Side-chain swaps in a nanobody against a phage protein

The target, a phage protein: MTRLPHSLEPKIIHKPRPTQDNPDARDACYIAAWREYDERGKCHFRSVVCSINKHGKLAAYTRTKKALLAAHKDCLDILVYMGRLNSIDLK

The starting nanobody, numbered sequentially along its chain: EVQLVESGGGLVQAGGSLRLSCAASGSISSIYPTGWYRQAPGKQRVVVASIDDGGTTRYSNSVKGRFTISRDNAKNTVYLQMNSLKPEDTAVYYCWLLDDLWRLYWGQGTQVTVSS

Backbone model:
């Protein structure tokens, strides 16, 4: 059984976004990714992706960060206490 | 899927001691971070102690030096030894467990009342 740690920090990825004028074009995005159990105990992968090129770096970061925090809302205080979340990220 | 049951609370005079226990049961496949928080009536919960999966302990400033958290992995049980109790320690104490997907579990709580 493999345990993979969560991350509460969105990451930058570069997705291929080819066009006729630029087949090598890439889209810089923030991604928020996590896993959660459903009511039957099955583990599901979840993600939110927000394009930096389309929305700007701050907006893309903020949207993806908020998704991660919302997904973990019931344990945020404990995560801060344990040093796994910076309290400034909750302001 | 994980159940936690707290015990060991009660009424004690200031300066006294209590030992709380938290028995975990259910689908426990690993050693998880666990700890205690307390909640007094009308107040927000406050985390007071934790022990992580590697055994590192943390304490809030209000209990440091007086409370000791420990874990018996063979019994899936976590303990909180509370010494030099003060009236300000009066609260319902809950143990909590954070699994590897950061789902939080907690028990029914156990009342600790410290009289002056």

All structures and binding changes here came from a model's prediction of each variant's interface, not from measurement.

(1) The S50Y/L104K mutant was predicted to bind far less avidly than the starting design, which remained the template. Binder S50, in CDR2, had rested against target Y81, and binder L104, in CDR3, against target C75 and I78. The mutant could not be placed reliably, so its contacts were unknown. A charge beside that nonpolar patch or a bulky ring beside Y81 may have been responsible.

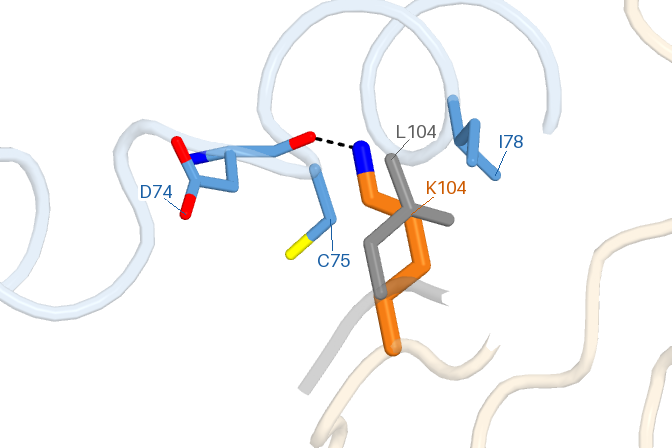
L104K beside target D74, C75 and I78, with the old side chain gray, the new one orange and target residues blue. The close-ups each come from a single predicted structure, whose polar contacts are dashed; the text counts only contacts that most of the models share.

(2) In the presence of L101I, predicted binding appeared enhanced, and this mutant became the template. The CDR3 leucine had touched target R35 and Y37 and hydrogen-bonded through its backbone to H6. Isoleucine lost that bond but lay against all of them and E36 too, suggesting that its branched shape suited this target strand. Elsewhere, binder D99 gained a hydrogen bond to target Y37, and binder R58 one to the backbone of target M82.

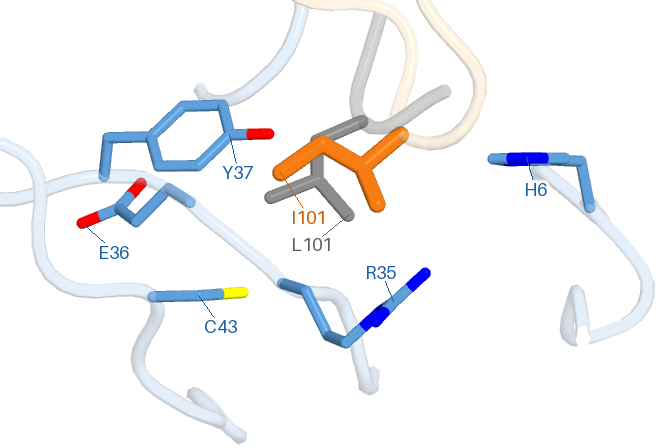
L101I with target H6, R35, E36, Y37 and C43.

(3) According to the structural model, R58S with L104T decreased binding. In CDR2, serine kept the arginine's backbone bond and packing with target Y81 but lost M82. Threonine only grazed the patch that L104 had covered, and the bond from binder D99 to target Y37 disappeared. Either shorter side chain could have caused the decline.

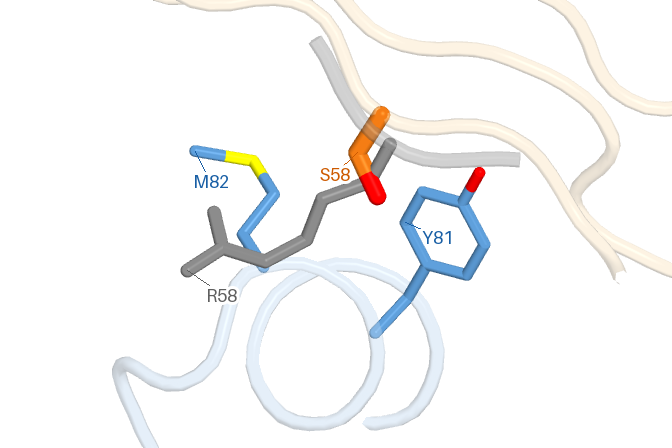
R58S with target Y81 and M82.

(4) The L98F mutant was expected to bind far less avidly than the template. Binder L98, in CDR3, had sat against target C75, whereas phenylalanine yielded no dependable model of the complex. The ring may have been too large for the space.

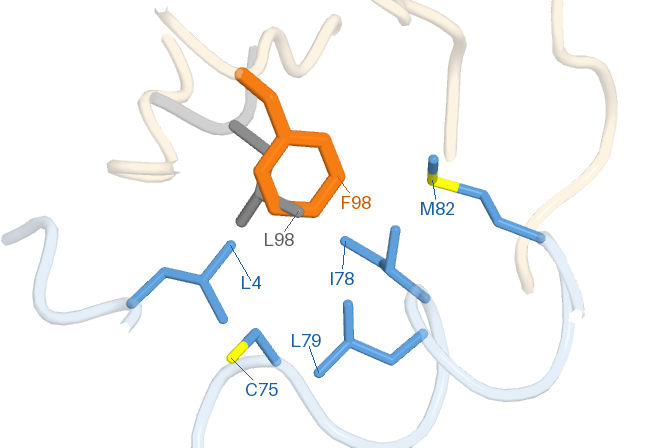
L98F with target L4, C75, I78, L79 and M82.

(5) With L104I, modelled binding appeared greatly diminished. Isoleucine still met target C75 and I78 and added D74. Binder D100 gained a salt bridge to target R3, while binder D99 lost its bond to target Y37. These contacts did not readily explain so large a drop.

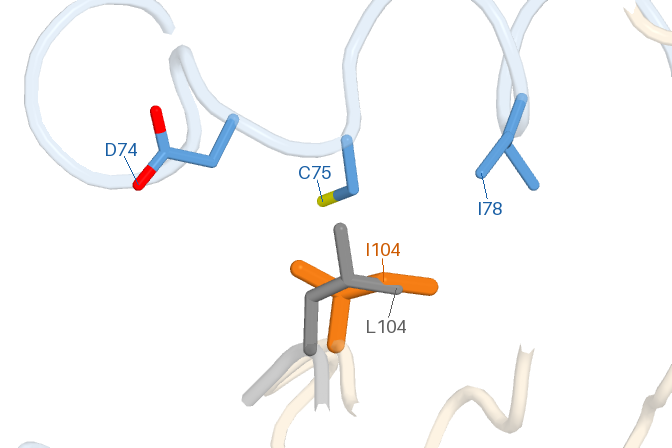
L104I with target D74, C75 and I78.

(6) According to the model, R58K with Y59N increased binding, and both CDR2 swaps entered the template. Lysine gave up target M82 but stayed against Y81 and added a hydrogen bond to its backbone. Asparagine lost the tyrosine's backbone bond to target Y81 and only brushed that residue. The contacts offered no clear reason for the gain, and neither swap was tested alone.

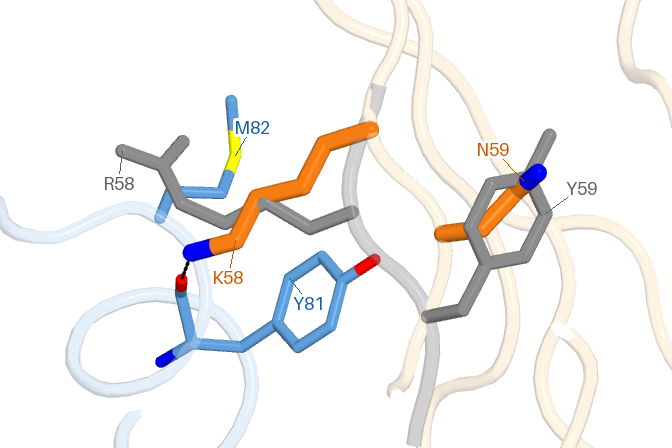
R58K and Y59N with target Y81 and M82.

(7) The L104F mutant was predicted to bind much less avidly than the template. Phenylalanine kept leucine's contacts with target C75 and I78 and reached D74. No lost contact accounted for the result, though a broad ring may have fitted this helical surface poorly.

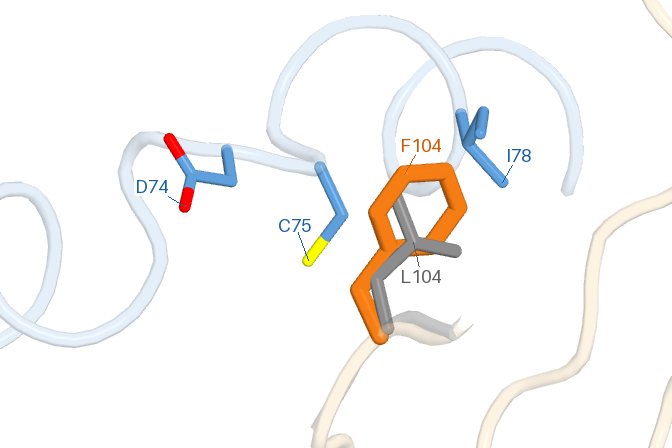
L104F with target D74, C75 and I78.

(8) In the presence of L104Y, computed binding appeared sharply diminished. Tyrosine touched the same target residues as phenylalanine, while binder D99 lost its bond to target Y37 and binder I101 lost target E36. Bulk at position 104 perhaps disturbed the rest of CDR3.

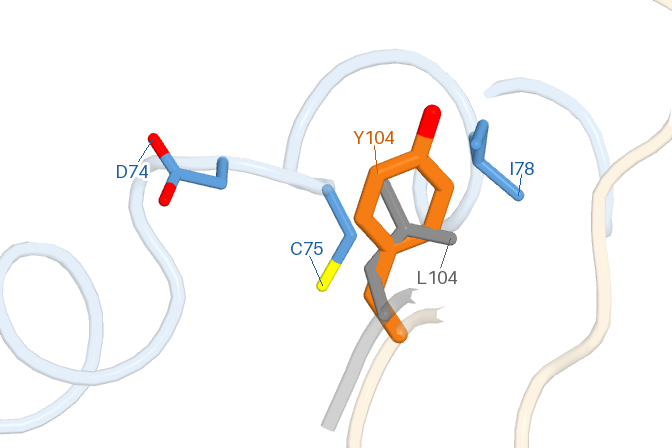
L104Y with target D74, C75 and I78.

(9) The model indicated that K58T with W102E greatly decreased binding. Threonine still touched and hydrogen-bonded to target Y81. In CDR3, tryptophan had nestled among target H6, L8, H72 and L79; glutamate lost L8 and H72 but formed a salt bridge with R84. The loop's bond to target Y37 and contact with E36 also vanished. The charge pair probably could not replace a large aromatic surface, although K58T may have contributed.

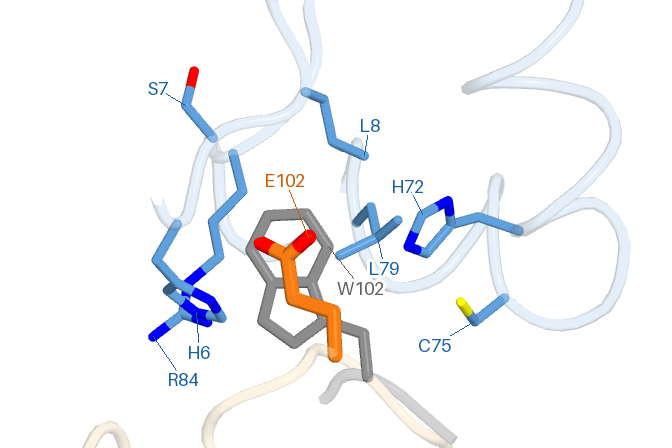
W102E with target H6, L8, H72, L79 and R84.

(10) The S50Q/D53T/L104I mutant was expected to bind less avidly than the template. Glutamine extended serine's contact with target Y81 to M82, while binder position 53, also in CDR2, had no stable partner before or after. Isoleucine again added target D74, and binder D99 again lost its bond to target Y37. L104I was the likeliest cause, given its effect alone.

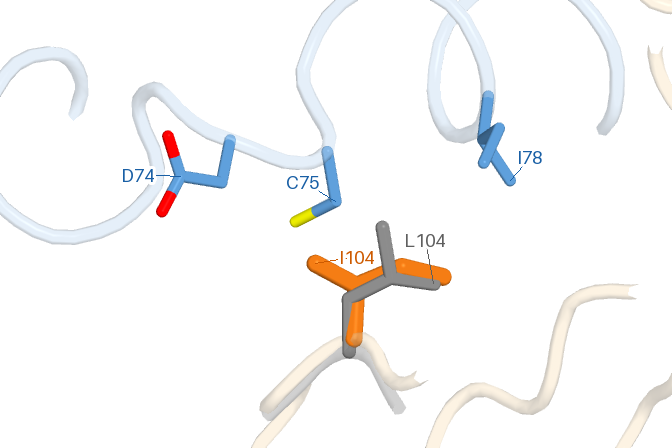
L104I beside target D74, C75 and I78.

(11) With P33I and L98I, predicted binding appeared greatly diminished. Binder P33, in CDR1, had leaned on target M82, which its replacement scarcely reached. Binder residue 98 moved from target C75 to L4 and M82, and the nanobody shifted. Despite new hydrogen bonds, binder W96 lost target M82, binder I101 lost target R35, and the D99 bond broke. The swaps apparently unsettled packing well beyond their own sites.

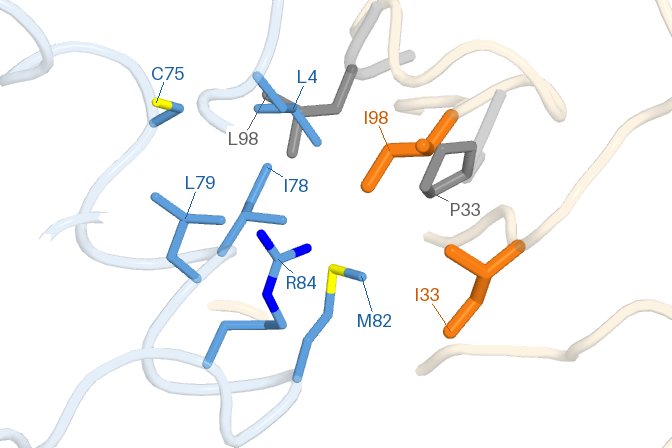
L98I and P33I with target L4, C75, I78 and M82.

(12) According to the model, L98V decreased binding substantially. Valine lost leucine's contact with target C75 and only skimmed I78, and binder D99 no longer bonded to target Y37. Together with the phenylalanine and isoleucine results, this suggested that position 98 needed both leucine's size and its branching pattern.

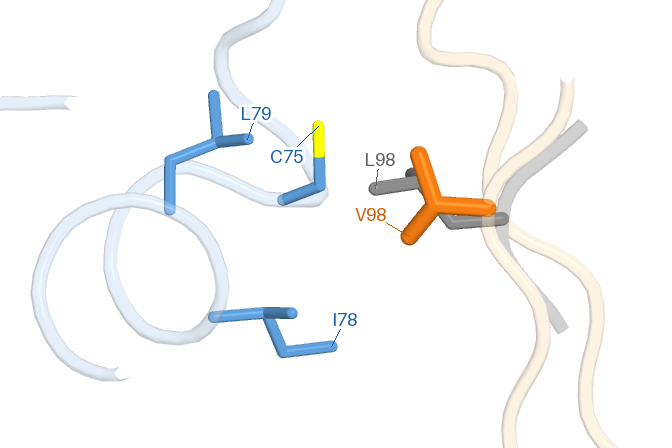
L98V with target C75, I78 and L79.

(13) The K58R/R103H/L104P mutant was predicted to bind more avidly than the template, and replaced it. The restored arginine held target Y81 and recovered packing and a hydrogen bond with M82. In CDR3, histidine lay against target Y37 as R103 had. Proline kept target C75 and traded I78 for D74, while binder L98 picked up I78. In the framework, V47 gained target D77 and the V48 backbone bonded to target Y81. Proline may have stiffened the loop in a useful shape, unlike the other replacements at 104, but no swap was isolated.

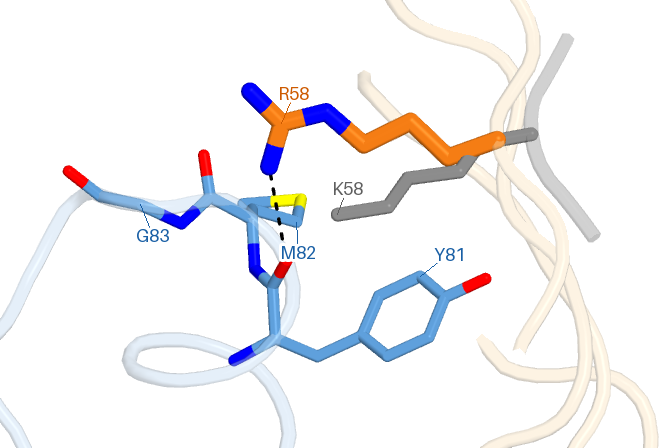
K58R with target Y81, M82 and G83.

(14) In the presence of R58N, D100G and Y105G, modelled binding appeared severely diminished, and no reliable arrangement emerged. Binder R58 had gripped target Y81 and M82, whereas CDR3 residues D100 and Y105 had made only glancing contacts. Losing arginine's reach, loosening the loop with glycines, or both could have been the cause.

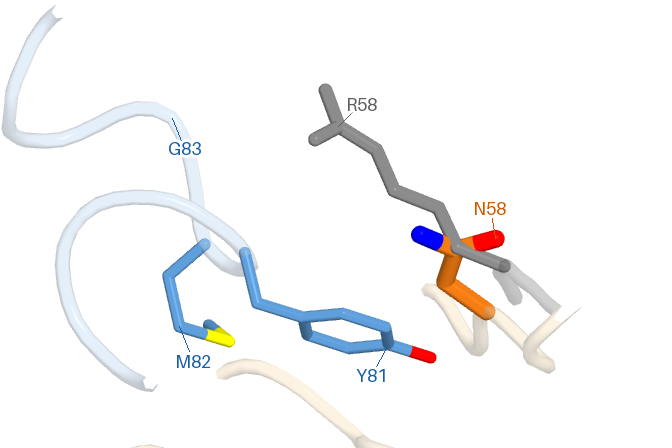
R58N with target Y81, M82 and G83.

(15) In the structural model, N59Y, D100P and P104F together greatly decreased binding, leaving the nanobody's position uncertain. In the template, the N59 backbone had bonded to target Y81, and P104 had rested on target D74 and C75. Phenylalanine at 104 had already fared badly alone, and proline at 100 may also have strained the loop.

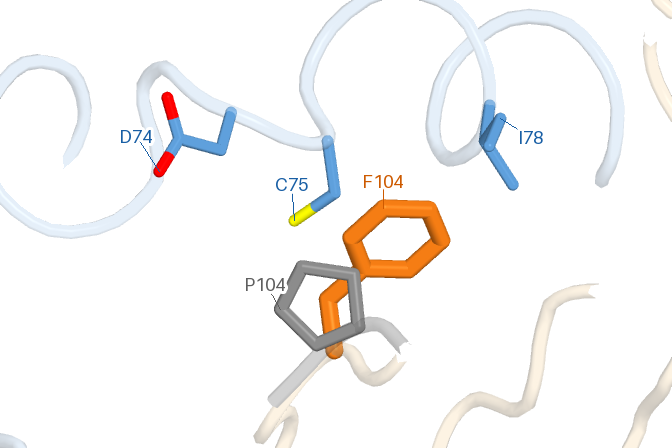
P104F with target D74, C75 and I78.

(16) The I101N/H103E/Y105L mutant was expected to bind far less avidly than the template. Binder I101 had covered target R35, E36 and Y37, with binder H103 also against Y37 and Y105 just reaching it. The new contacts could not be modelled with confidence. Polar replacements at 101 and 103 plausibly removed the packing around that target ring.

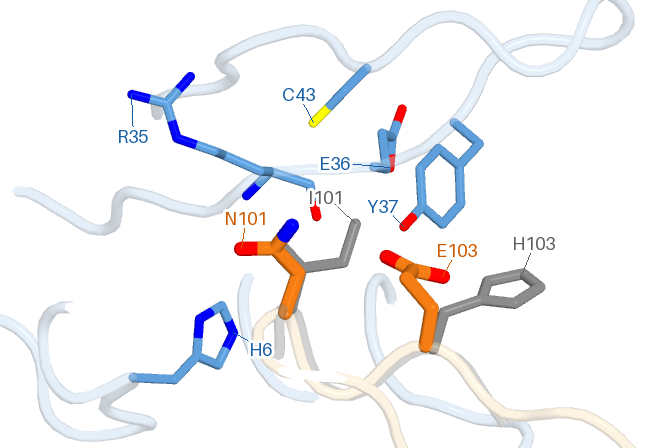
I101N and H103E, laid onto the earlier design's pose, with target H6, R35, E36, Y37 and C43.

(17) With D99N and W102Y, predicted binding appeared essentially unaffected, and the template was kept. Asparagine preserved aspartate's hydrogen bond to target Y37, suggesting that the charge was dispensable. Tyrosine retained tryptophan's packing with target H6, L8, H72 and L79, and hydrogen-bonded to R84 instead of resting on it. Another aromatic ring thus seemed able to fill this site.

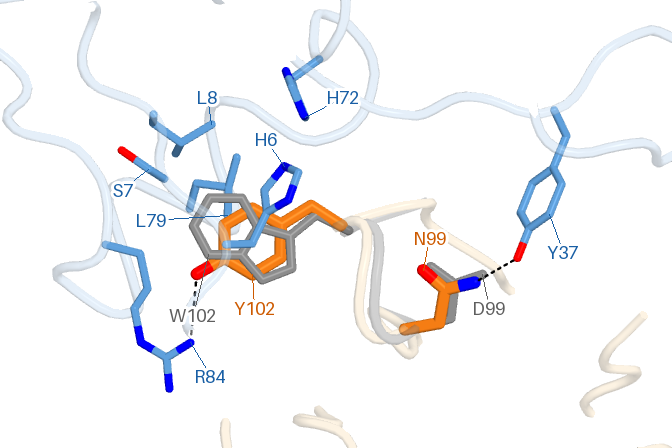
W102Y and D99N with target H6, L8, Y37, H72, L79 and R84.

The best design was mutant 13, which differed from the start by Y59N, L101I, R103H and L104P. It had a confidently modelled interface and was predicted to bind far better than the starting nanobody.

Its sequence: EVQLVESGGGLVQAGGSLRLSCAASGSISSIYPTGWYRQAPGKQRVVVASIDDGGTTRNSNSVKGRFTISRDNAKNTVYLQMNSLKPEDTAVYYCWLLDDIWHPYWGQGTQVTVSS

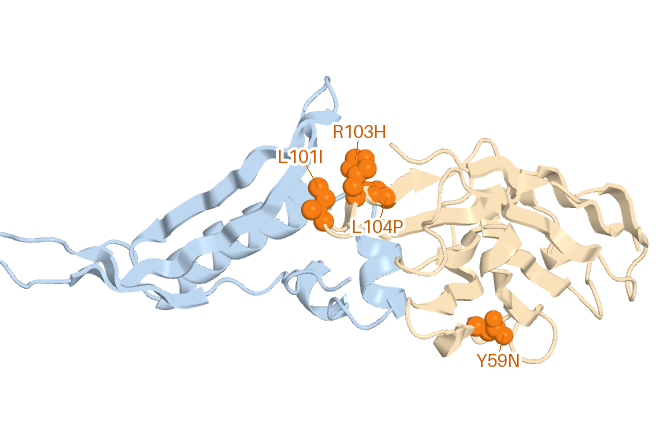
The whole final complex, with the target pale blue, the binder pale orange and side chains that differ from the start as orange spheres.

The predictions favored a binder that covered the target's surface from D74 to M82 while CDR3 also engaged the Y37 strand. Target Y81 drew backbone hydrogen bonds from binder positions 48 and 58 to 60, with a long basic side chain, arginine or lysine, preferred at 58. Binder P33, V47, W96 and L98 supplied nonpolar packing, and binder R45 paired with target D77. Within CDR3, the model favored leucine at 98, a hydrogen-bonding residue at 99, isoleucine at 101 and an aromatic ring at 102, along with histidine at 103 and proline at 104, which succeeded only as part of a combination. It argued against resizing or rebranching L98 and against isoleucine or aromatic rings at 104. Less certainly, because the swaps came in groups, it also disfavored short side chains at 58, polar replacements at 101 or 104, acidic ones at 102 or 103, and glycines in CDR3.